Designing a minibinder against HapK

The target is the REDY-like protein HapK from Pseudomonadota: MSAKTIIVFFNLKSTTDESQYLQWAKESDLPTVNTLSSVSSFEVFKGISIFGQDKPSPWDYFEVIHIDSADAFLNDIQTDEMQKIVEQFQSFAEDAHFIVTENILTA

The starting design is a 68-residue minibinder: NFAGLSPEEQRRAPREEIIELLIRSLEQVAAKIRELEAAGPEAEEELEEEERIYRRLLRKFRRFLASL

The two are predicted to dock like this:
């Protein structure tokens, strides 16, 4: 098994109520994903600004998902419950990118 | 989106579903542990890994309950 980190970044649709997205993320998205045996952690970050500049973040939100392996995670997300979560996420978000990464260097 | 539900109903339905999913994940890992225990000493490394996953799921369960 080779641990991976999925880094996600996306914007909310102009039609999305941010408080509704955050409530859903807190009560459905994060808890549901955390039920998966392959997931060691799942965190959501709000984009604030570009570091050192008075400019807003180019992305509204970022997700970091630590998984035991890509294969285990892919298997875990085949459930009806995870398909519902994906559909709900897509109803809130646009321009989402899901990047599979591997931690290759640590200080 | 849970259109048509009150705020309380919207919060309760996900909580119940999450608990059921946690129990299902725990049962699946426990079944795998029993299978590996029956496989004998050649499966010891896999068994230790599956036991670690089980303990992690228990921590997630406790954390979820504390957040209610």
């Amino acid at each position: 098994m080779s641990a991976k980190t999925i880094i996600v970044f996306f914007n909310l649709k102009s039609t999305t109520d941010e408080s509704q997205y955050l409530q859903w993320a807190k009560e459905s998205d994060l808890p549901t994903v955390n039920t998966l045996s392959s997931v060691s952690s799942f965190e959501v970050f709000k984009g604030i600004s570009i570091f050192g500049q008075d400019k807003p973040s180019p992305w509204d939100y970022f997700e970091v998902i630590h998984i035991d392996s890509a294969d285990a995670f892919l298997n875990d997300i085949q459930t009806d419950e995870m398909q519902k979560i994906v559909e709900q996420f897509q109803s809130f978000a646009e321009d989402a990118h899901f990047i599979v990464t591997e931690n290759i260097l640590t200080a | 989106n849970f259109a048509g539900l009150s705020p309380e109903e919207q919060r309760r339905a996900p909580r119940e579903e999450i608990i059921e999913l946690l129990i299902r994940s725990l049962e699946q890992v426990a079944a795998k542990i029993r299978e590996l225990e029956a496989a004998g000493p050649e499966a010891e490394e896999e068994l230790e890994e599956e036991e670690r996953i089980y303990r992690r799921l228990l921590r997630k369960f406790r954390r979820f309950l504390a957040s209610l």

The structures and binding effects described here are all computed, and none has been measured.

The binder rests two helices against the target. From the first, Arg11 meets target Glu27, Ile18 lies on target Pro31 and Thr32, and Leu21, Leu22 and Ser25 gather around target Thr35, while Arg24 pairs with target Glu81. From the second, Ile53, Arg56, Leu57 and Lys60 face the target stretch from Asn34 to Ser40, and Phe64 covers target Pro31. Each trial mutates the working design, meaning the best so far, and is compared with it.

1. What do Leu21Tyr, Leu22Tyr, Arg56Tyr and Phe64Gln do together? Prediction: They greatly weaken binding. The variant has no reliable placement on the target. The leucines normally sit against target Thr35, Arg56 forms a salt bridge with target Asp68, and Phe64 covers target Pro31. With all of these altered, no one mutation can be blamed.

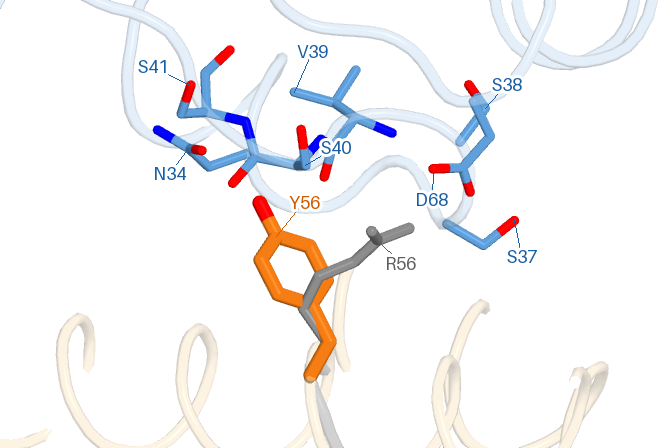
Arg56Tyr is laid onto the working design's pose near target Ser37, Ser40 and Asp68, with the old side chain gray, the new one orange and target residues blue. Dashes in these pictures mark polar contacts in a single prediction; a bond that most other predictions lack is treated as absent in the text.

2. How does the design fare with Asn1Gln, Val29His, Arg52Trp and Leu57Asn? Prediction: Binding is sharply reduced. No dependable complex emerges. Of the original residues, only Leu57 sits firmly on the target, at Ser37. Making it polar may be costly, though the bulky newcomers could also interfere.

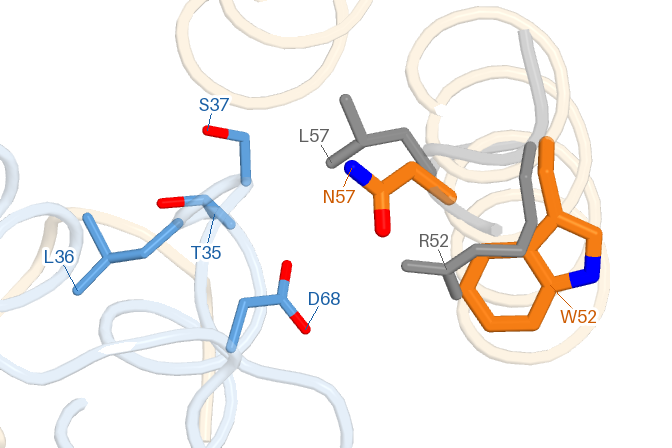
Leu57Asn and Arg52Trp are overlaid on the working design's pose beside target Ser37 and Asp68.

3. What follows from Leu26Ile and Ile53Lys? Prediction: Binding is improved. Position 26 makes no lasting target contact before or after. Ile53 rests on target Ser37, whereas Lys53 only grazes it and target Asp68. Attraction to that aspartate may help, but such light contacts do not settle the cause. Both mutations are carried forward.

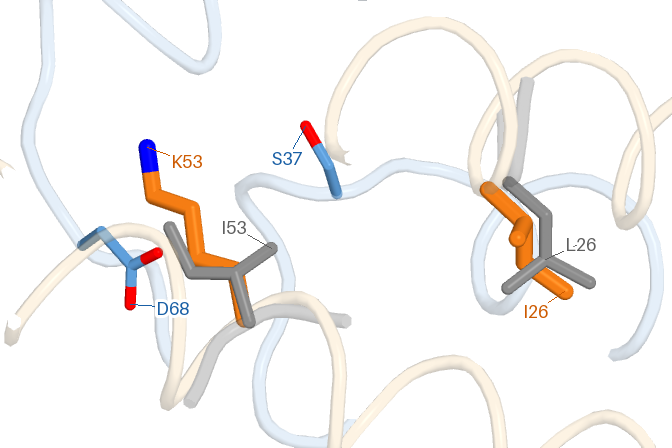
Ile53Lys and Leu26Ile are shown with target Ser37 and Asp68.

4. What is the effect of Leu22Phe? Prediction: This mutation strengthens binding greatly. Leu22, on the first helix, touches target Thr35; Phe22 spans both Thr35 and Asn34. Binder Phe64 also regains its contact with target Pro31. The broad ring probably covers the end of this target helix more fully and steadies the binder. Phe22 joins the working design.

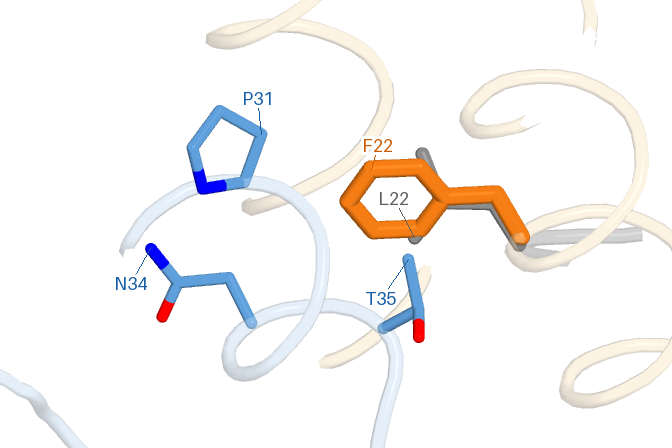
Leu22Phe is shown with target Pro31, Asn34 and Thr35.

5. What happens with Leu21Tyr and Phe64Arg? Prediction: Binding is much weaker. The binder's position becomes uncertain. Leu21 fits against target Thr35 and Glu81, where tyrosine may be too large, and arginine puts a charge where Phe64 covers the nonpolar ring of target Pro31. Either could be responsible, and the working design stands.

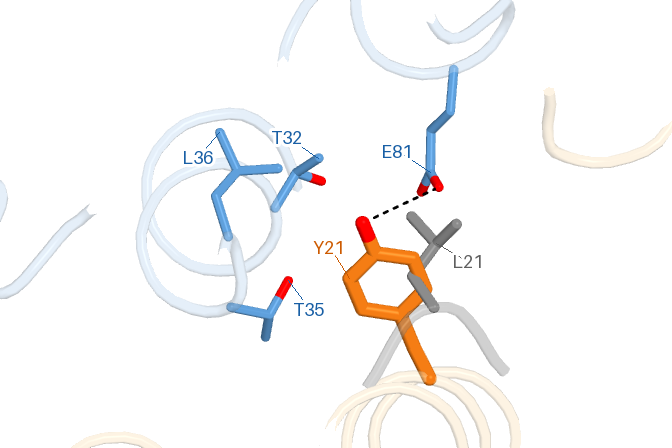
Leu21Tyr is shown with target Thr32, Thr35 and Glu81.

6. How does Lys53Tyr affect binding? Prediction: It causes a large loss. Lysine only brushes target Ser37 and Asp68, while tyrosine lies against target Met1 and Asp68. Closer contact need not be favorable: the ring may shield the aspartate from water without balancing its charge. Lys53 stays.

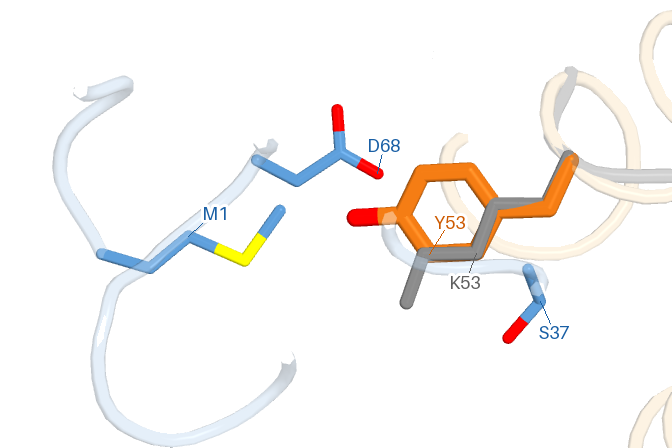
Lys53Tyr is shown with target Met1, Ser37 and Asp68.

7. What comes of Ile18Asn with Lys60Val? Prediction: Binding falls steeply. No trustworthy pose is found. Ile18 offers a nonpolar surface to target Pro31, and Lys60 hydrogen-bonds to the backbone of target Asn34, Leu36 and Val39. Asparagine is polar and valine's side chain cannot donate a hydrogen bond, so both are plausible causes.

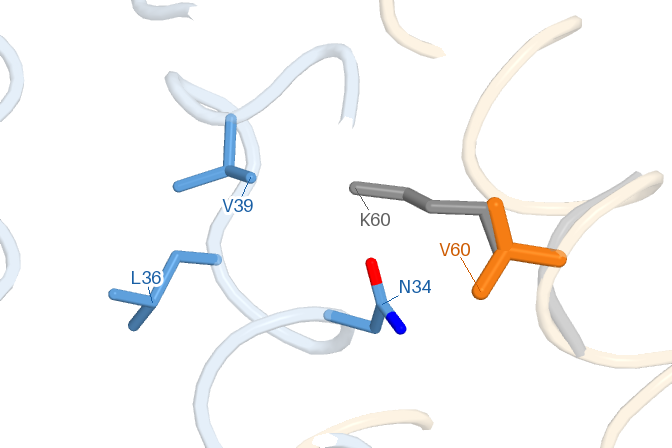
Lys60Val is placed on the working design's pose next to target Asn34, Leu36 and Val39.

8. How do Arg24Val, Val29Leu, Arg52Met and Phe64Met perform? Prediction: Together they weaken binding severely. The salt bridge from Arg24 to target Glu81 disappears, as does the one Arg52 makes with target Asp68 in the working design. Met64 loses touch with target Pro31. Leu29 settles on target Ser37, binder Leu57 shifts from there to target Thr35, and binder Lys53 leans on target Asp68, but these gains apparently cannot offset the losses.

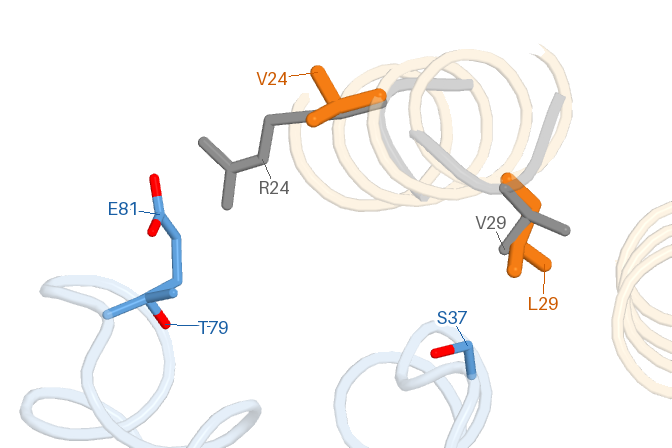
Arg24Val and Val29Leu are shown with target Ser37 and Glu81.

9. What do Pro14Arg, Glu20Arg, Lys32Arg and Lys53Ile bring? Prediction: The set strengthens binding. Pro14 has no steady target contact, whereas Arg14 reaches target Glu27 and hydrogen-bonds to target Ser28. Ile53 returns to target Ser37, and positions 20 and 32 stay out of contact. Added positive charge may suit this acidic surface, though no mutation is tested separately. All four are kept.

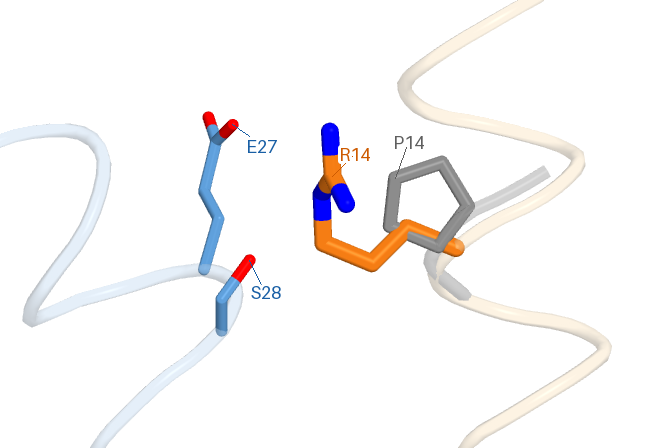
Pro14Arg is shown with target Glu27 and Ser28.

10. What does Ile53Phe do? Prediction: Binding is reduced. The side chain leaves target Ser37 for target Met1 and Asp68. Binder Arg14 loses its hydrogen bond to target Ser28, although binder Glu49 no longer sits close to the like charge of Asp68. Tyrosine takes the same position in trial 6, suggesting that rings fit poorly here. Ile53 remains.

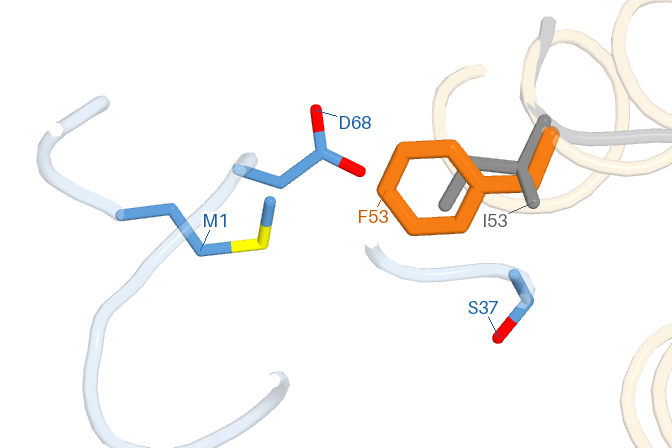
Ile53Phe is shown with target Met1, Ser37 and Asp68.

11. What results from Glu17Leu, Ser25Asn, Ile53Met and Arg56Lys? Prediction: Binding is far weaker. Leu17 gains a firmer contact with target Glu81, Asn25 keeps the hydrogen bond to the backbone of target Thr35, and Met53 stays on target Ser37. Lys56 preserves arginine's links to target Ser37, Ser40 and Asp68, adding contact with Val39 and a hydrogen bond to Ser40. These contacts do not explain the loss.

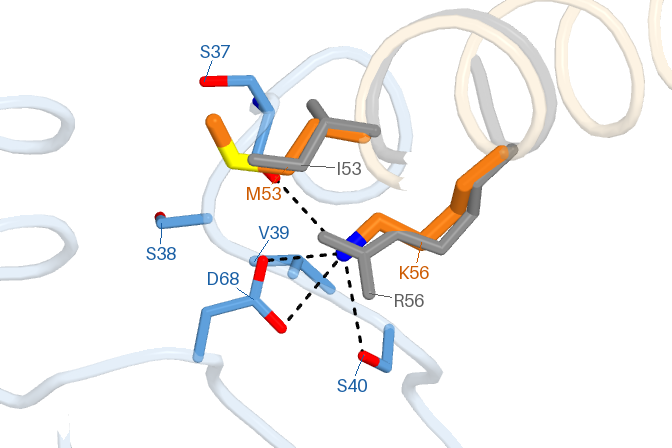
Arg56Lys and Ile53Met are shown with target Ser37, Val39, Ser40 and Asp68.

12. How does the binder respond to Phe22Met and Lys60Tyr? Prediction: The pair greatly reduces binding. The variant cannot be placed with confidence. Methionine gives up the ring that covers target Asn34 and Thr35, and tyrosine's hydroxyl is probably a poor substitute for lysine's charged tip against the target backbone. Their separate effects are unresolved.

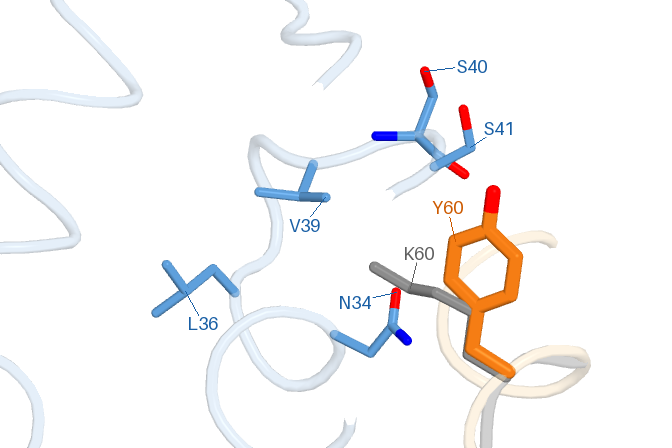
Lys60Tyr is superimposed on the working design's pose near target Asn34, Leu36 and Val39.

13. What is the outcome of Arg15Gln, Ser25Asn, Glu48Ala and Phe64Tyr? Prediction: Binding is essentially unchanged. Asn25 still bonds to the backbone of target Thr35, Tyr64 still covers target Pro31, and positions 15 and 48 make no steady target contact. Binder Arg14 lets go of target Glu27 and Ser28, so that grip may be dispensable. The mutations are not carried forward.

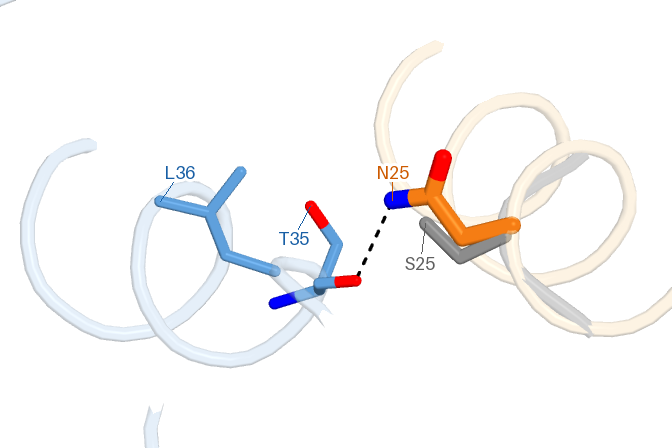
Ser25Asn is shown with target Thr35 and Leu36.

14. What does Lys60Met do on its own? Prediction: It weakens binding drastically. No convincing complex forms. Methionine is similar in length to lysine but lacks the ammonium group that bonds to the backbone of target Asn34, Leu36 and Val39. That group therefore seems central, consistent with the valine and tyrosine variants.

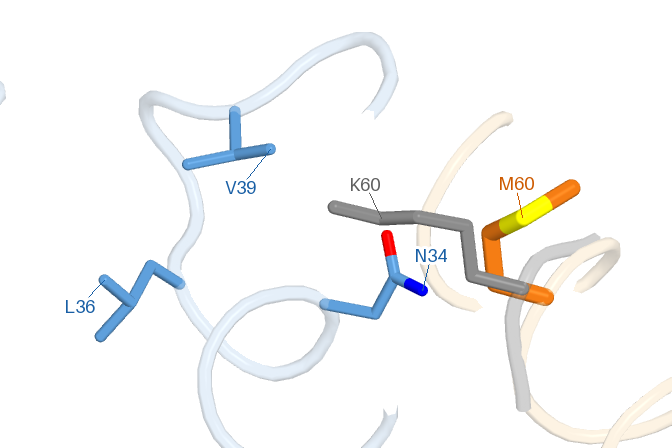
Lys60Met is laid onto the working design's pose beside target Asn34, Leu36 and Val39.

15. How do Arg15Gln, Ile23Glu, Ser25Asn and Glu51Arg compare with the working design? Prediction: Binding stays about level. Positions 15, 23 and 51 have no persistent target contact, and Asn25 maintains the bond to target Thr35. Binder Arg14 again leaves target Glu27 and Ser28 without an evident net cost. The working design is retained.

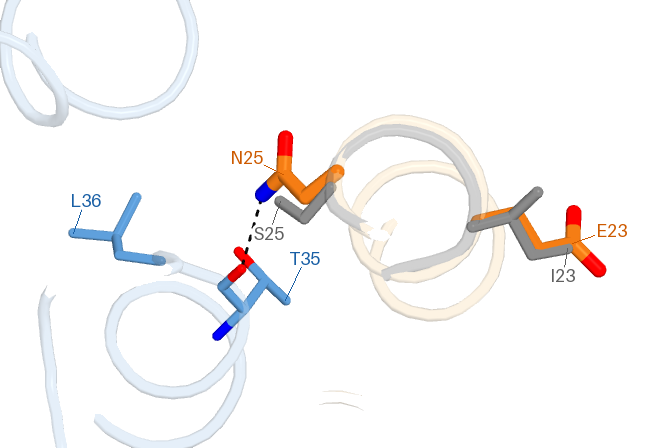
Ser25Asn and Ile23Glu are shown with target Thr35 and Leu36.

16. What happens with Arg56Leu and Leu57Ile? Prediction: Binding is weakened. Leu56 still touches target Ser40 but forfeits the salt bridge to target Asp68 and the hydrogen bond to the backbone of target Ser37. Ile57 only skims target Thr35 and Ser37, looser than leucine's fit on Ser37. Both changes may contribute, and neither is kept.

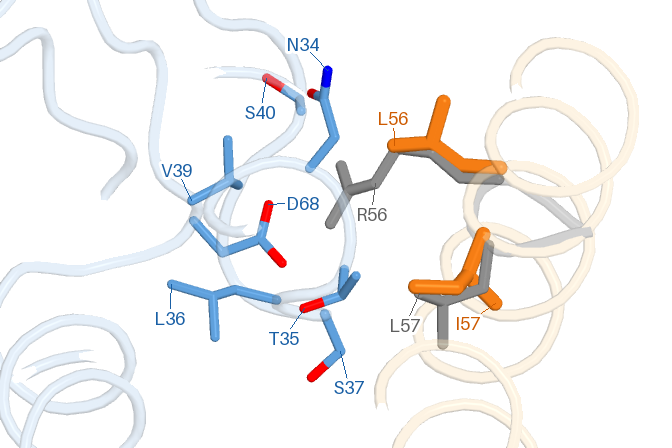
Arg56Leu and Leu57Ile are shown with target Thr35, Ser37, Ser40 and Asp68.

17. What is the effect of Phe64Lys? Prediction: Binding drops sharply. The binder has no well-defined pose. A flexible, charged chain replaces the ring over target Pro31. Since tyrosine is tolerated here, while glutamine, arginine and methionine appear only in much weaker variants, this spot probably prefers an aromatic face.

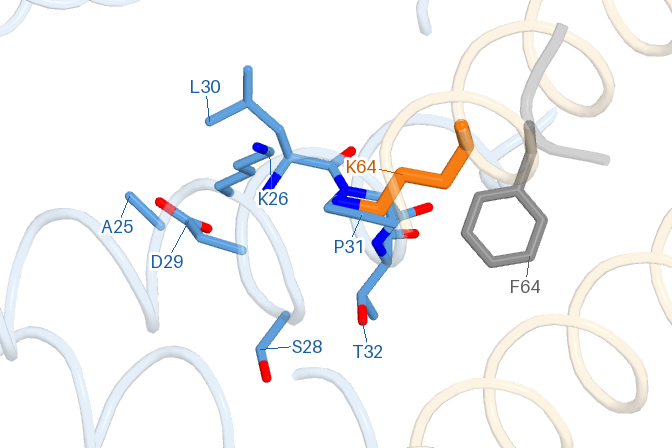
Phe64Lys is overlaid on the working design's pose near target Ser28, Pro31 and Thr32.

The best design overall comes from trial 9: NFAGLSPEEQRRARREEIIRLFIRSIEQVAARIRELEAAGPEAEEELEEEERIYRRLLRKFRRFLASL

It carries Pro14Arg, Glu20Arg, Leu22Phe, Leu26Ile and Lys32Arg, with position 53 back at isoleucine. Its interface is modelled with confidence, and it is predicted to bind far more strongly than the starting design.

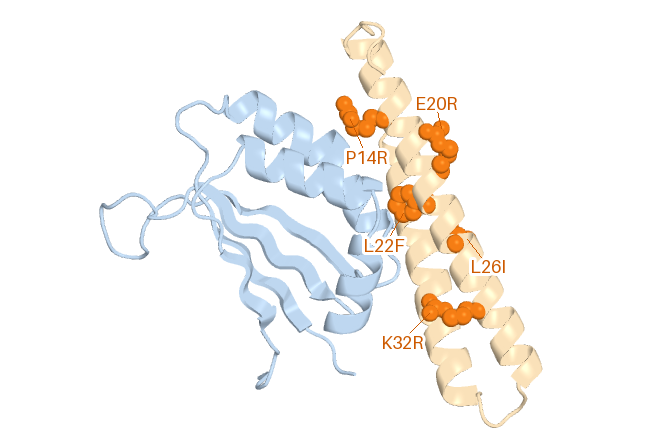
The final complex shows the target in pale blue and the binder in pale orange, with side chains that differ from the start as orange spheres.

The predictions favor a binder that covers the target helix around Pro31 and Thr35 and hydrogen-bonds to the backbone just beyond it. Single mutations give the clearest support to three binder positions: phenylalanine at 22 over target Asn34 and Thr35, lysine at 60 against the target backbone, and an aromatic ring at 64 on target Pro31.

Evidence from combined mutations is less direct. It favors keeping nonpolar Ile18, Leu21 and Leu57 on the binder, serine or asparagine at 25, and arginines at 24 and 56 facing target Glu81 and Asp68. Binder Arg14 extends the interface but appears optional. Position 53 accommodates isoleucine or lysine. The changes to avoid are a ring at 53, a neutral side chain at 60 and a positive charge at 64.